Biochemist: The target is a ribosomal protein L7/L12 C-terminal domain-containing protein from Burkholderia ubonensis: MRALRRYTDCFNHNRTQIMEKMTSEQRRARILELQTELNRLRAEELIELGTEVDYKLVMSECRELVQKGDRVKAVNHYRLKTGSGLREAYDVMQQFA

The starting binder is a nanobody, numbered sequentially along its chain: QVQLQESGGGLVQTGGSLRLSCKASGRIFNRLGMAWSRQAPGKQREFVASIGIGGVGTYYSGSVKGRFTVSRDNAKETVYLQMNDLKPEDSAVYYCAAILPGLDSTDLEAVAYWGRGTQVTVSS

Backbone model:
Amino acid sequence: MRALRRYTDCFNHNRTQIMEKMTSEQRRARILELQTELNRLRAEELIELGTEVDYKLVMSECRELVQKGDRVKAVNHYRLKTGSGLREAYDVMQQFA
Amino acid sequence: QVQLQESGGGLVQTGGSLRLSCKASGRIFNRLGMAWSRQAPGKQREFVASIGIGGVGTYYSGSVKGRFTVSRDNAKETVYLQMNDLKPEDSAVYYCAAILPGLDSTDLEAVAYWGRGTQVTVSS
């Protein structure tokens, strides 16, 4: 690691020039690429943890909770079992009358 | 290795129909949501339709709602996009996407895997 004062001056100059080579559109595209790679790695972790989700069973359990008036529990149960986001879980539970 | 392969694109007249398919390789199909996006020349990629892991939750962009239907066949590890009443504005490269659980399937930032794309061209 370079000396602190030289490090600061030299390092900032190089970083500024590199950052100024990217347009806003190029930066947004690069962020999206990195986000996709992060999502891929997280998906691989989920697959390696090896739990198959029995969606028919989960839906049956959630339907029973909704029928008992426990819609909040049904949403949370679906999220816990499937890993789904709140919006998807909420919408799925609304399909039960 | 996870790969998504689209098929079914082509040239069709205004008012026509096409059915796109996306076959997933690997063991992830039943663990991820699936989506379709599209990109016209000079435009940004945009969400078209998505379907949840269990096949129940479907979402559509306003521009395609009522004309397009997304579905999935878990036994064949395939997701479909039935496109009816096609318009010139629907001309684009259509991409299949697999969606990380817990994220919004209508958001491009939720995509874990992209397909290679298939061209759809709707003539006047």

Where do they meet?

Structural biologist: Every structure and outcome here is a computed prediction, not an assay result. The site is mostly helical. The binder's CDR3 follows the target's L32 to L46 stretch and reaches G83 and R87, CDR2 faces the target's Y55, M59, D91 and Q95, and CDR1 touches its I47.

Biochemist: The first round swaps G to P at position 54 in CDR2 and V to I at position 111 in CDR3. How does that alter recognition?

Structural biologist: Predicted recognition worsens sharply. G54 grazes the target's Y55 and the V111 backbone hydrogen-bonds to its N39, but the variant has no reliable placement, so I cannot separate the swaps.

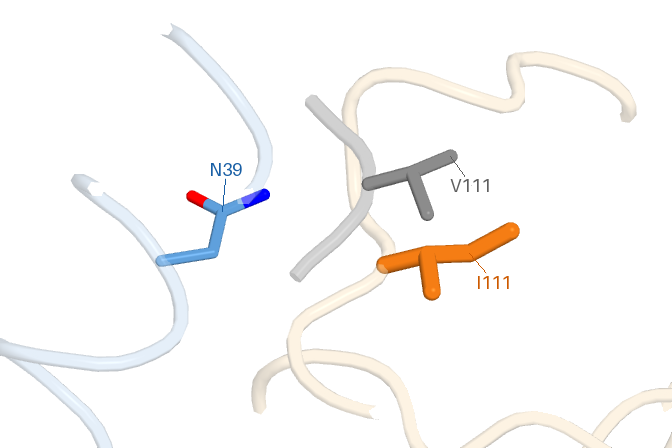
V to I at position 111 beside the target's N39, with the old side chain gray, the new one orange and target residues blue. The close-ups each come from a single predicted structure, whose polar contacts are dashed; a bond that most other predictions lack is treated as absent in the text.

Biochemist: Would V to I at position 111 alone leave binding unaffected?

Structural biologist: No, predicted binding drops steeply, again without a dependable pose. This swap is enough to upset the starting design, though the backbone bond to the target's N39 does not explain why.

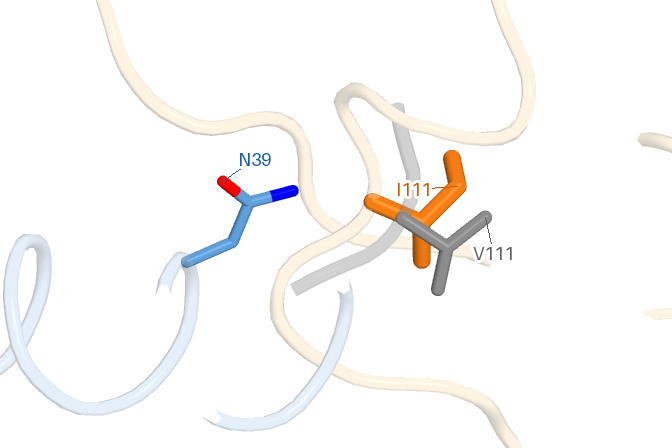
V to I at position 111, with the target's N39.

Biochemist: What is the impact of E to Q at position 109, A to D at 110 and A to Y at 112, all in CDR3?

Structural biologist: Predicted binding strength decreases greatly. All three original residues lie by the target's N39, with E109 also against L32. The variant finds no convincing pose, and no single swap can be blamed.

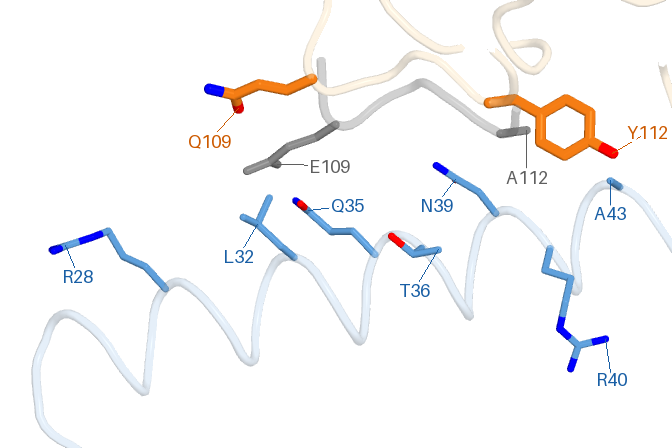
E to Q at position 109 and A to Y at 112, near the target's L32, N39 and A43.

Biochemist: How does L to F at position 100 in CDR3 alter recognition?

Structural biologist: It worsens in the prediction. L100 nestles against the target's N39, R42 and A43, whereas phenylalanine gives no trustworthy pose. A rigid ring may not fit there.

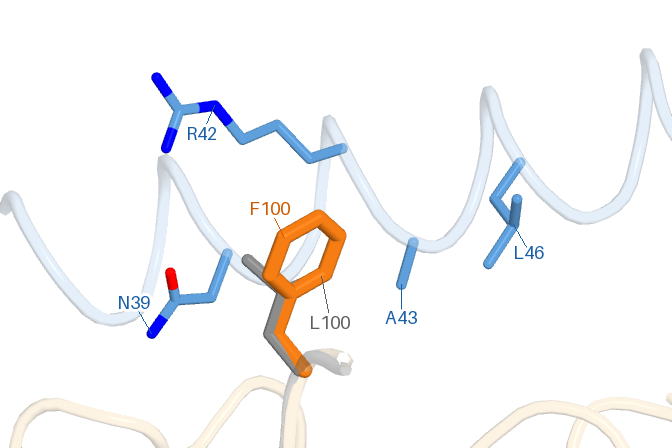
L to F at position 100, with the target's N39, R42, A43 and L46.

Biochemist: Would G to V at position 57 in CDR2, E to L at 109 and V to I at 111 leave binding unaffected?

Structural biologist: No, predicted binding rises, and this becomes the running best. G57 only brushes the target, while V57 rests on its E88, D91 and V92. L109 adds the target's Q35 to the L32 contact, and the backbones at 109 and 111 still bond to N39. The extra packing plausibly helps, and I111 is tolerated in this company.

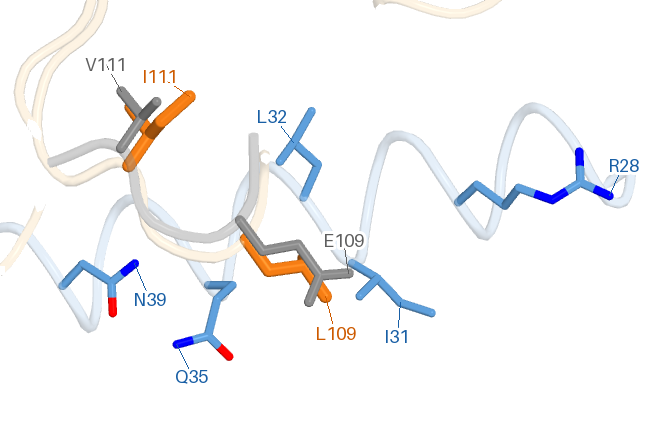
E to L at position 109 and V to I at 111, by the target's L32, Q35 and N39.

Biochemist: What is the impact of R to A at position 31 in CDR1 with L to V at 100?

Structural biologist: Modelled binding strength decreases. R31 hydrogen-bonds to the target's T51 backbone, whereas alanine just skims L46. V100 keeps the target's N39 but loses R42 and A43, and the binder's I53 loses its backbone bond to E88. Either shortened side chain could be responsible.

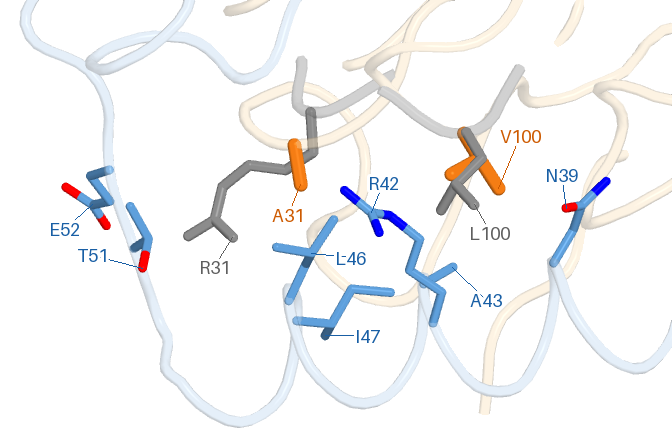
R to A at position 31 and L to V at 100, with the target's N39, R42, A43 and T51.

Biochemist: How does N to R at position 30 in CDR1 alter recognition?

Structural biologist: Predicted recognition is essentially unchanged. N30 has no persistent contact. R30 makes a backbone hydrogen bond to the target's Y55, and the binder's R27 reaches I47, but these bring no clear gain, so N30 stays.

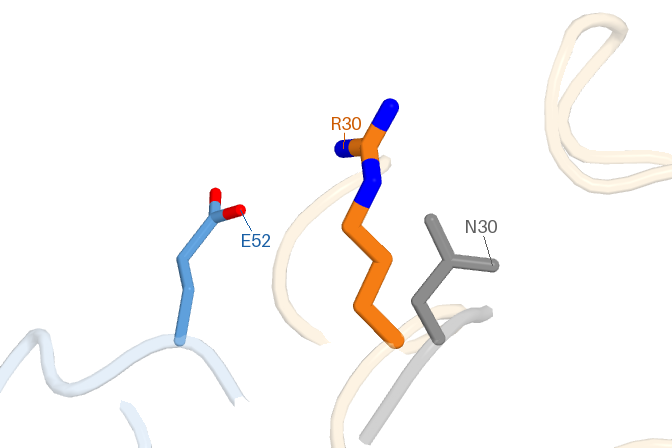
N to R at position 30, near the target's E52.

Biochemist: Would V to Y at position 57 leave binding unaffected?

Structural biologist: No, computed binding drops sharply. Tyrosine touches the same target residues, E88, D91 and V92, but the binder's I53 loses its bond to E88 and V56 leaves Q95. The bulky ring probably displaces its CDR2 neighbours.

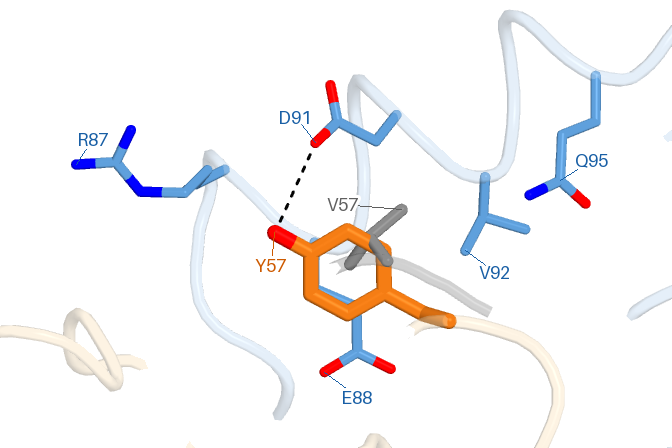
V to Y at position 57, among the target's E88, D91, V92 and Q95.

Biochemist: What is the impact of G to L at position 102, L to P at 108 and A to L at 110, all in CDR3?

Structural biologist: Predicted binding strength decreases. G102 bonds backbone to backbone with the target's G83, and leucine loses that link, although the binder's P101 gains one to G85. P108 gives up a faint contact with the target's L32, and position 110 still grazes N39. Glycine may suit this close approach, but the swaps are not separated.

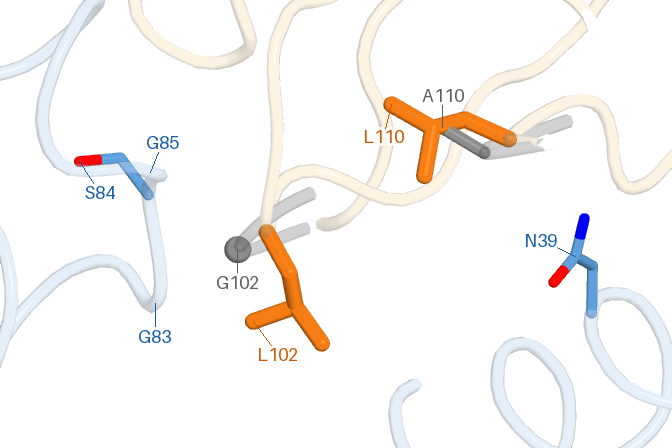
G to L at position 102 and A to L at 110, with the target's N39, G83 and G85.

Biochemist: How do G to N at position 52 in CDR2 and S to L at 105 in CDR3 alter recognition?

Structural biologist: Predicted recognition improves, giving a new running best. G52 hardly reaches the target's E88, whereas N52, whose amide can both donate and accept, hydrogen-bonds to Y55, Y78 and E88. L105 also leans on E88, where serine had no lasting contact. Together they seem to outweigh losing the binder's I53 bond to E88 and P101 contact with G83.

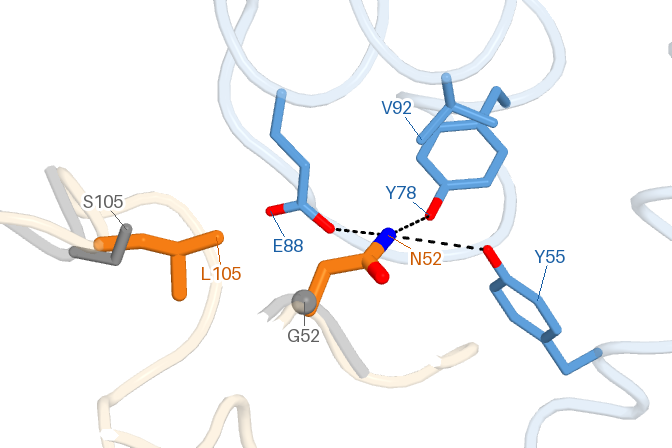
G to N at position 52 and S to L at 105, with the target's Y55, Y78 and E88.

Biochemist: Would R to K at position 31 leave binding unaffected?

Structural biologist: Yes, essentially unaffected in the prediction. Lysine keeps the bond to the target's T51 backbone and trades the one to L46 for packing on I47, while the binder's N52 lets go of Y78. Either long, basic side chain seems adequate, and R31 stays.

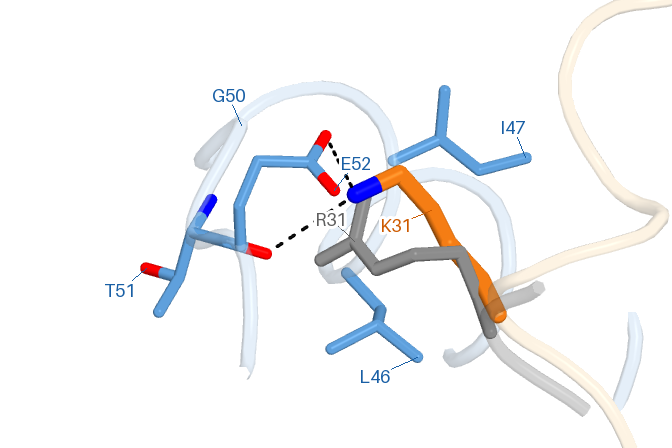
R to K at position 31, beside the target's L46, I47 and T51.

Biochemist: What is the impact of L to Y at position 109?

Structural biologist: Predicted binding strength holds about level. Tyrosine keeps leucine's contacts with the target's L32, Q35 and N39 and adds I31. There appears to be room for a ring but no reward, so L109 stays.

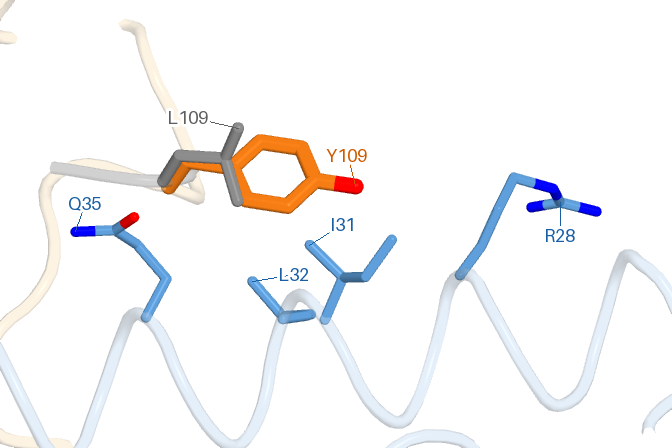
L to Y at position 109, with the target's I31, L32 and Q35.

Biochemist: How does A to Y at position 112 alone alter recognition?

Structural biologist: Modelled recognition worsens greatly. A112 sits against the target's N39, but tyrosine lies on A43 instead, and the binder's L109 loses L32, Q35 and N39. Despite new contacts elsewhere, the ring probably levers this stretch of CDR3 off the helix.

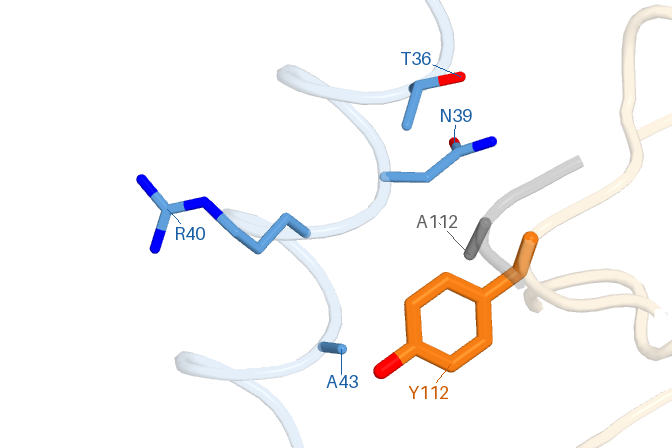
A to Y at position 112, with the target's T36, N39, R40 and A43.

Biochemist: Would V to N at position 56 and Y to W at 59, both in CDR2, leave binding unaffected?

Structural biologist: No, predicted binding falls steeply. N56 exchanges valine's packing on the target's M59 and Q95 for a hydrogen bond to Y55. W59 keeps the target's D91 but shifts from R87 to E88, and the binder's N52 loses Y78 and E88. Lost hydrophobic contact or added bulk could each contribute.

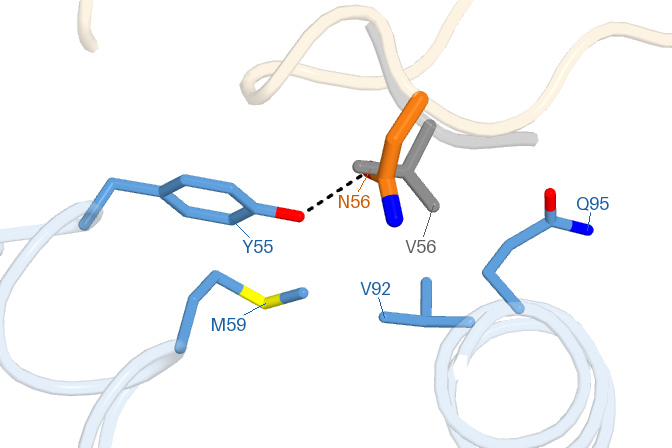
V to N at position 56, with the target's Y55, M59, V92 and Q95.

Biochemist: What is the impact of P to E at position 101 and L to D at 103, in CDR3?

Structural biologist: Computed binding strength decreases. D103 forms a salt bridge with the target's R42, where leucine only brushed N39. However, E101 abandons proline's contact with the target's L46, and the binder's L100 moves from N39 to L46 while G102 loses G83. The charge pair apparently cannot offset a rearranged loop.

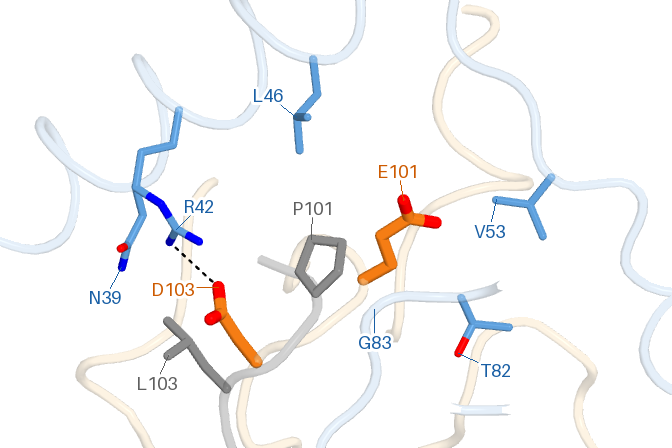
P to E at position 101 and L to D at 103, with the target's R42, L46 and G83.

Biochemist: How does A to E at position 110 alter recognition?

Structural biologist: Predicted recognition worsens. Both residues make a backbone hydrogen bond to the target's N39, so the contacts do not explain the loss.

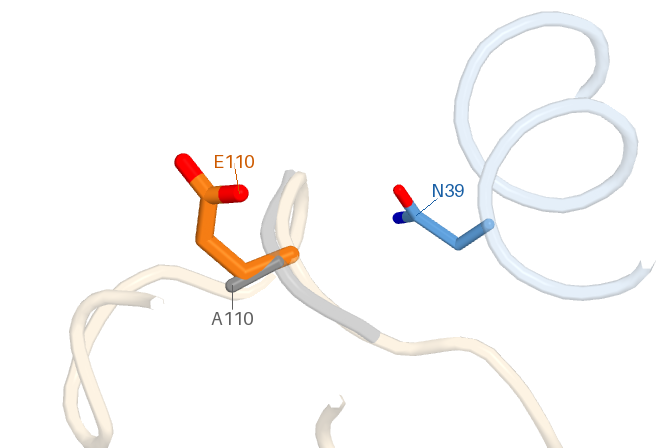
A to E at position 110, beside the target's N39.

Biochemist: Would G to P at position 54 alone leave binding unaffected?

Structural biologist: No, predicted binding rises, and this becomes the running best. Proline rests on the target's Y55, which glycine only grazes, and may also stiffen CDR2. The binder's R31 gains I47 but loses T51, N52 loses Y78, and V56 loses Q95, so those lost contacts look dispensable. The first round's failure probably reflects I111 in the starting design.

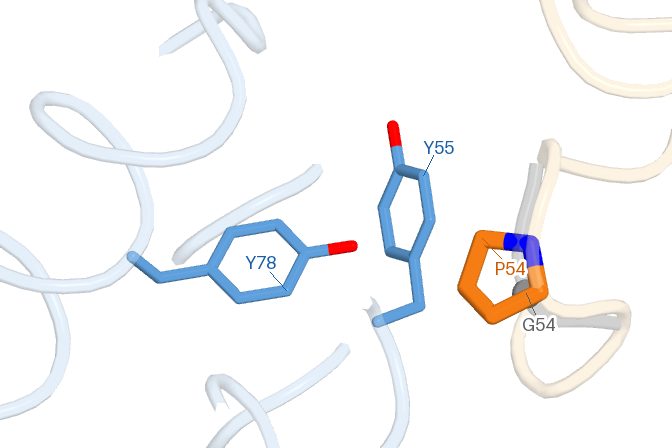
G to P at position 54, with the target's Y55 and Y78.

Biochemist: Which design is best overall?

Structural biologist: That one, carrying N52, P54, V57, L105, L109 and I111. Its predicted binding is far better than the start's, with a confidently modelled interface: QVQLQESGGGLVQTGGSLRLSCKASGRIFNRLGMAWSRQAPGKQREFVASINIPGVVTYYSGSVKGRFTVSRDNAKETVYLQMNDLKPEDSAVYYCAAILPGLDLTDLLAIAYWGRGTQVTVSS

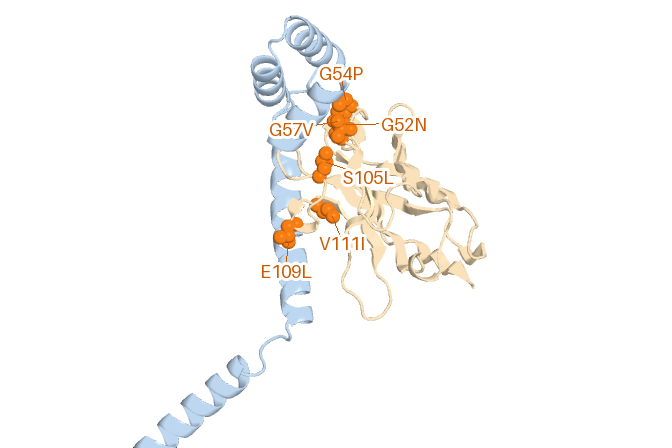
The final complex, with the target pale blue, the binder pale orange and side chains that differ from the start as orange spheres.

Biochemist: So what does this target want from a binder?

Structural biologist: The predictions favor compact, nonpolar CDR2 side chains: I53 and P54 on the target's Y55, and V56 and V57 around its M59, D91 and V92. Beside them, the binder's N52 and Y59 offer hydrogen bonds to the target's E88 and D91. In CDR1, a long, basic residue at 31 suits the backbone near the target's L46.

In CDR3, they favor leucine at 100 against the target's N39, R42 and A43, P101 on its L46, and G102 close to its G83. The binder's D104 pairs with the target's R87, L105 covers E88, and leucine or tyrosine at 109 lies on L32 and Q35. Backbone bonds from 109 and 111 hold the target's N39, with small alanines at 110 and 112.

They disfavor aromatic rings at binder positions 57, 100 and 112, and glutamate at 110. They also caution against adding a contact at the expense of neighbouring ones, or assuming that even a conservative swap behaves alike in every design.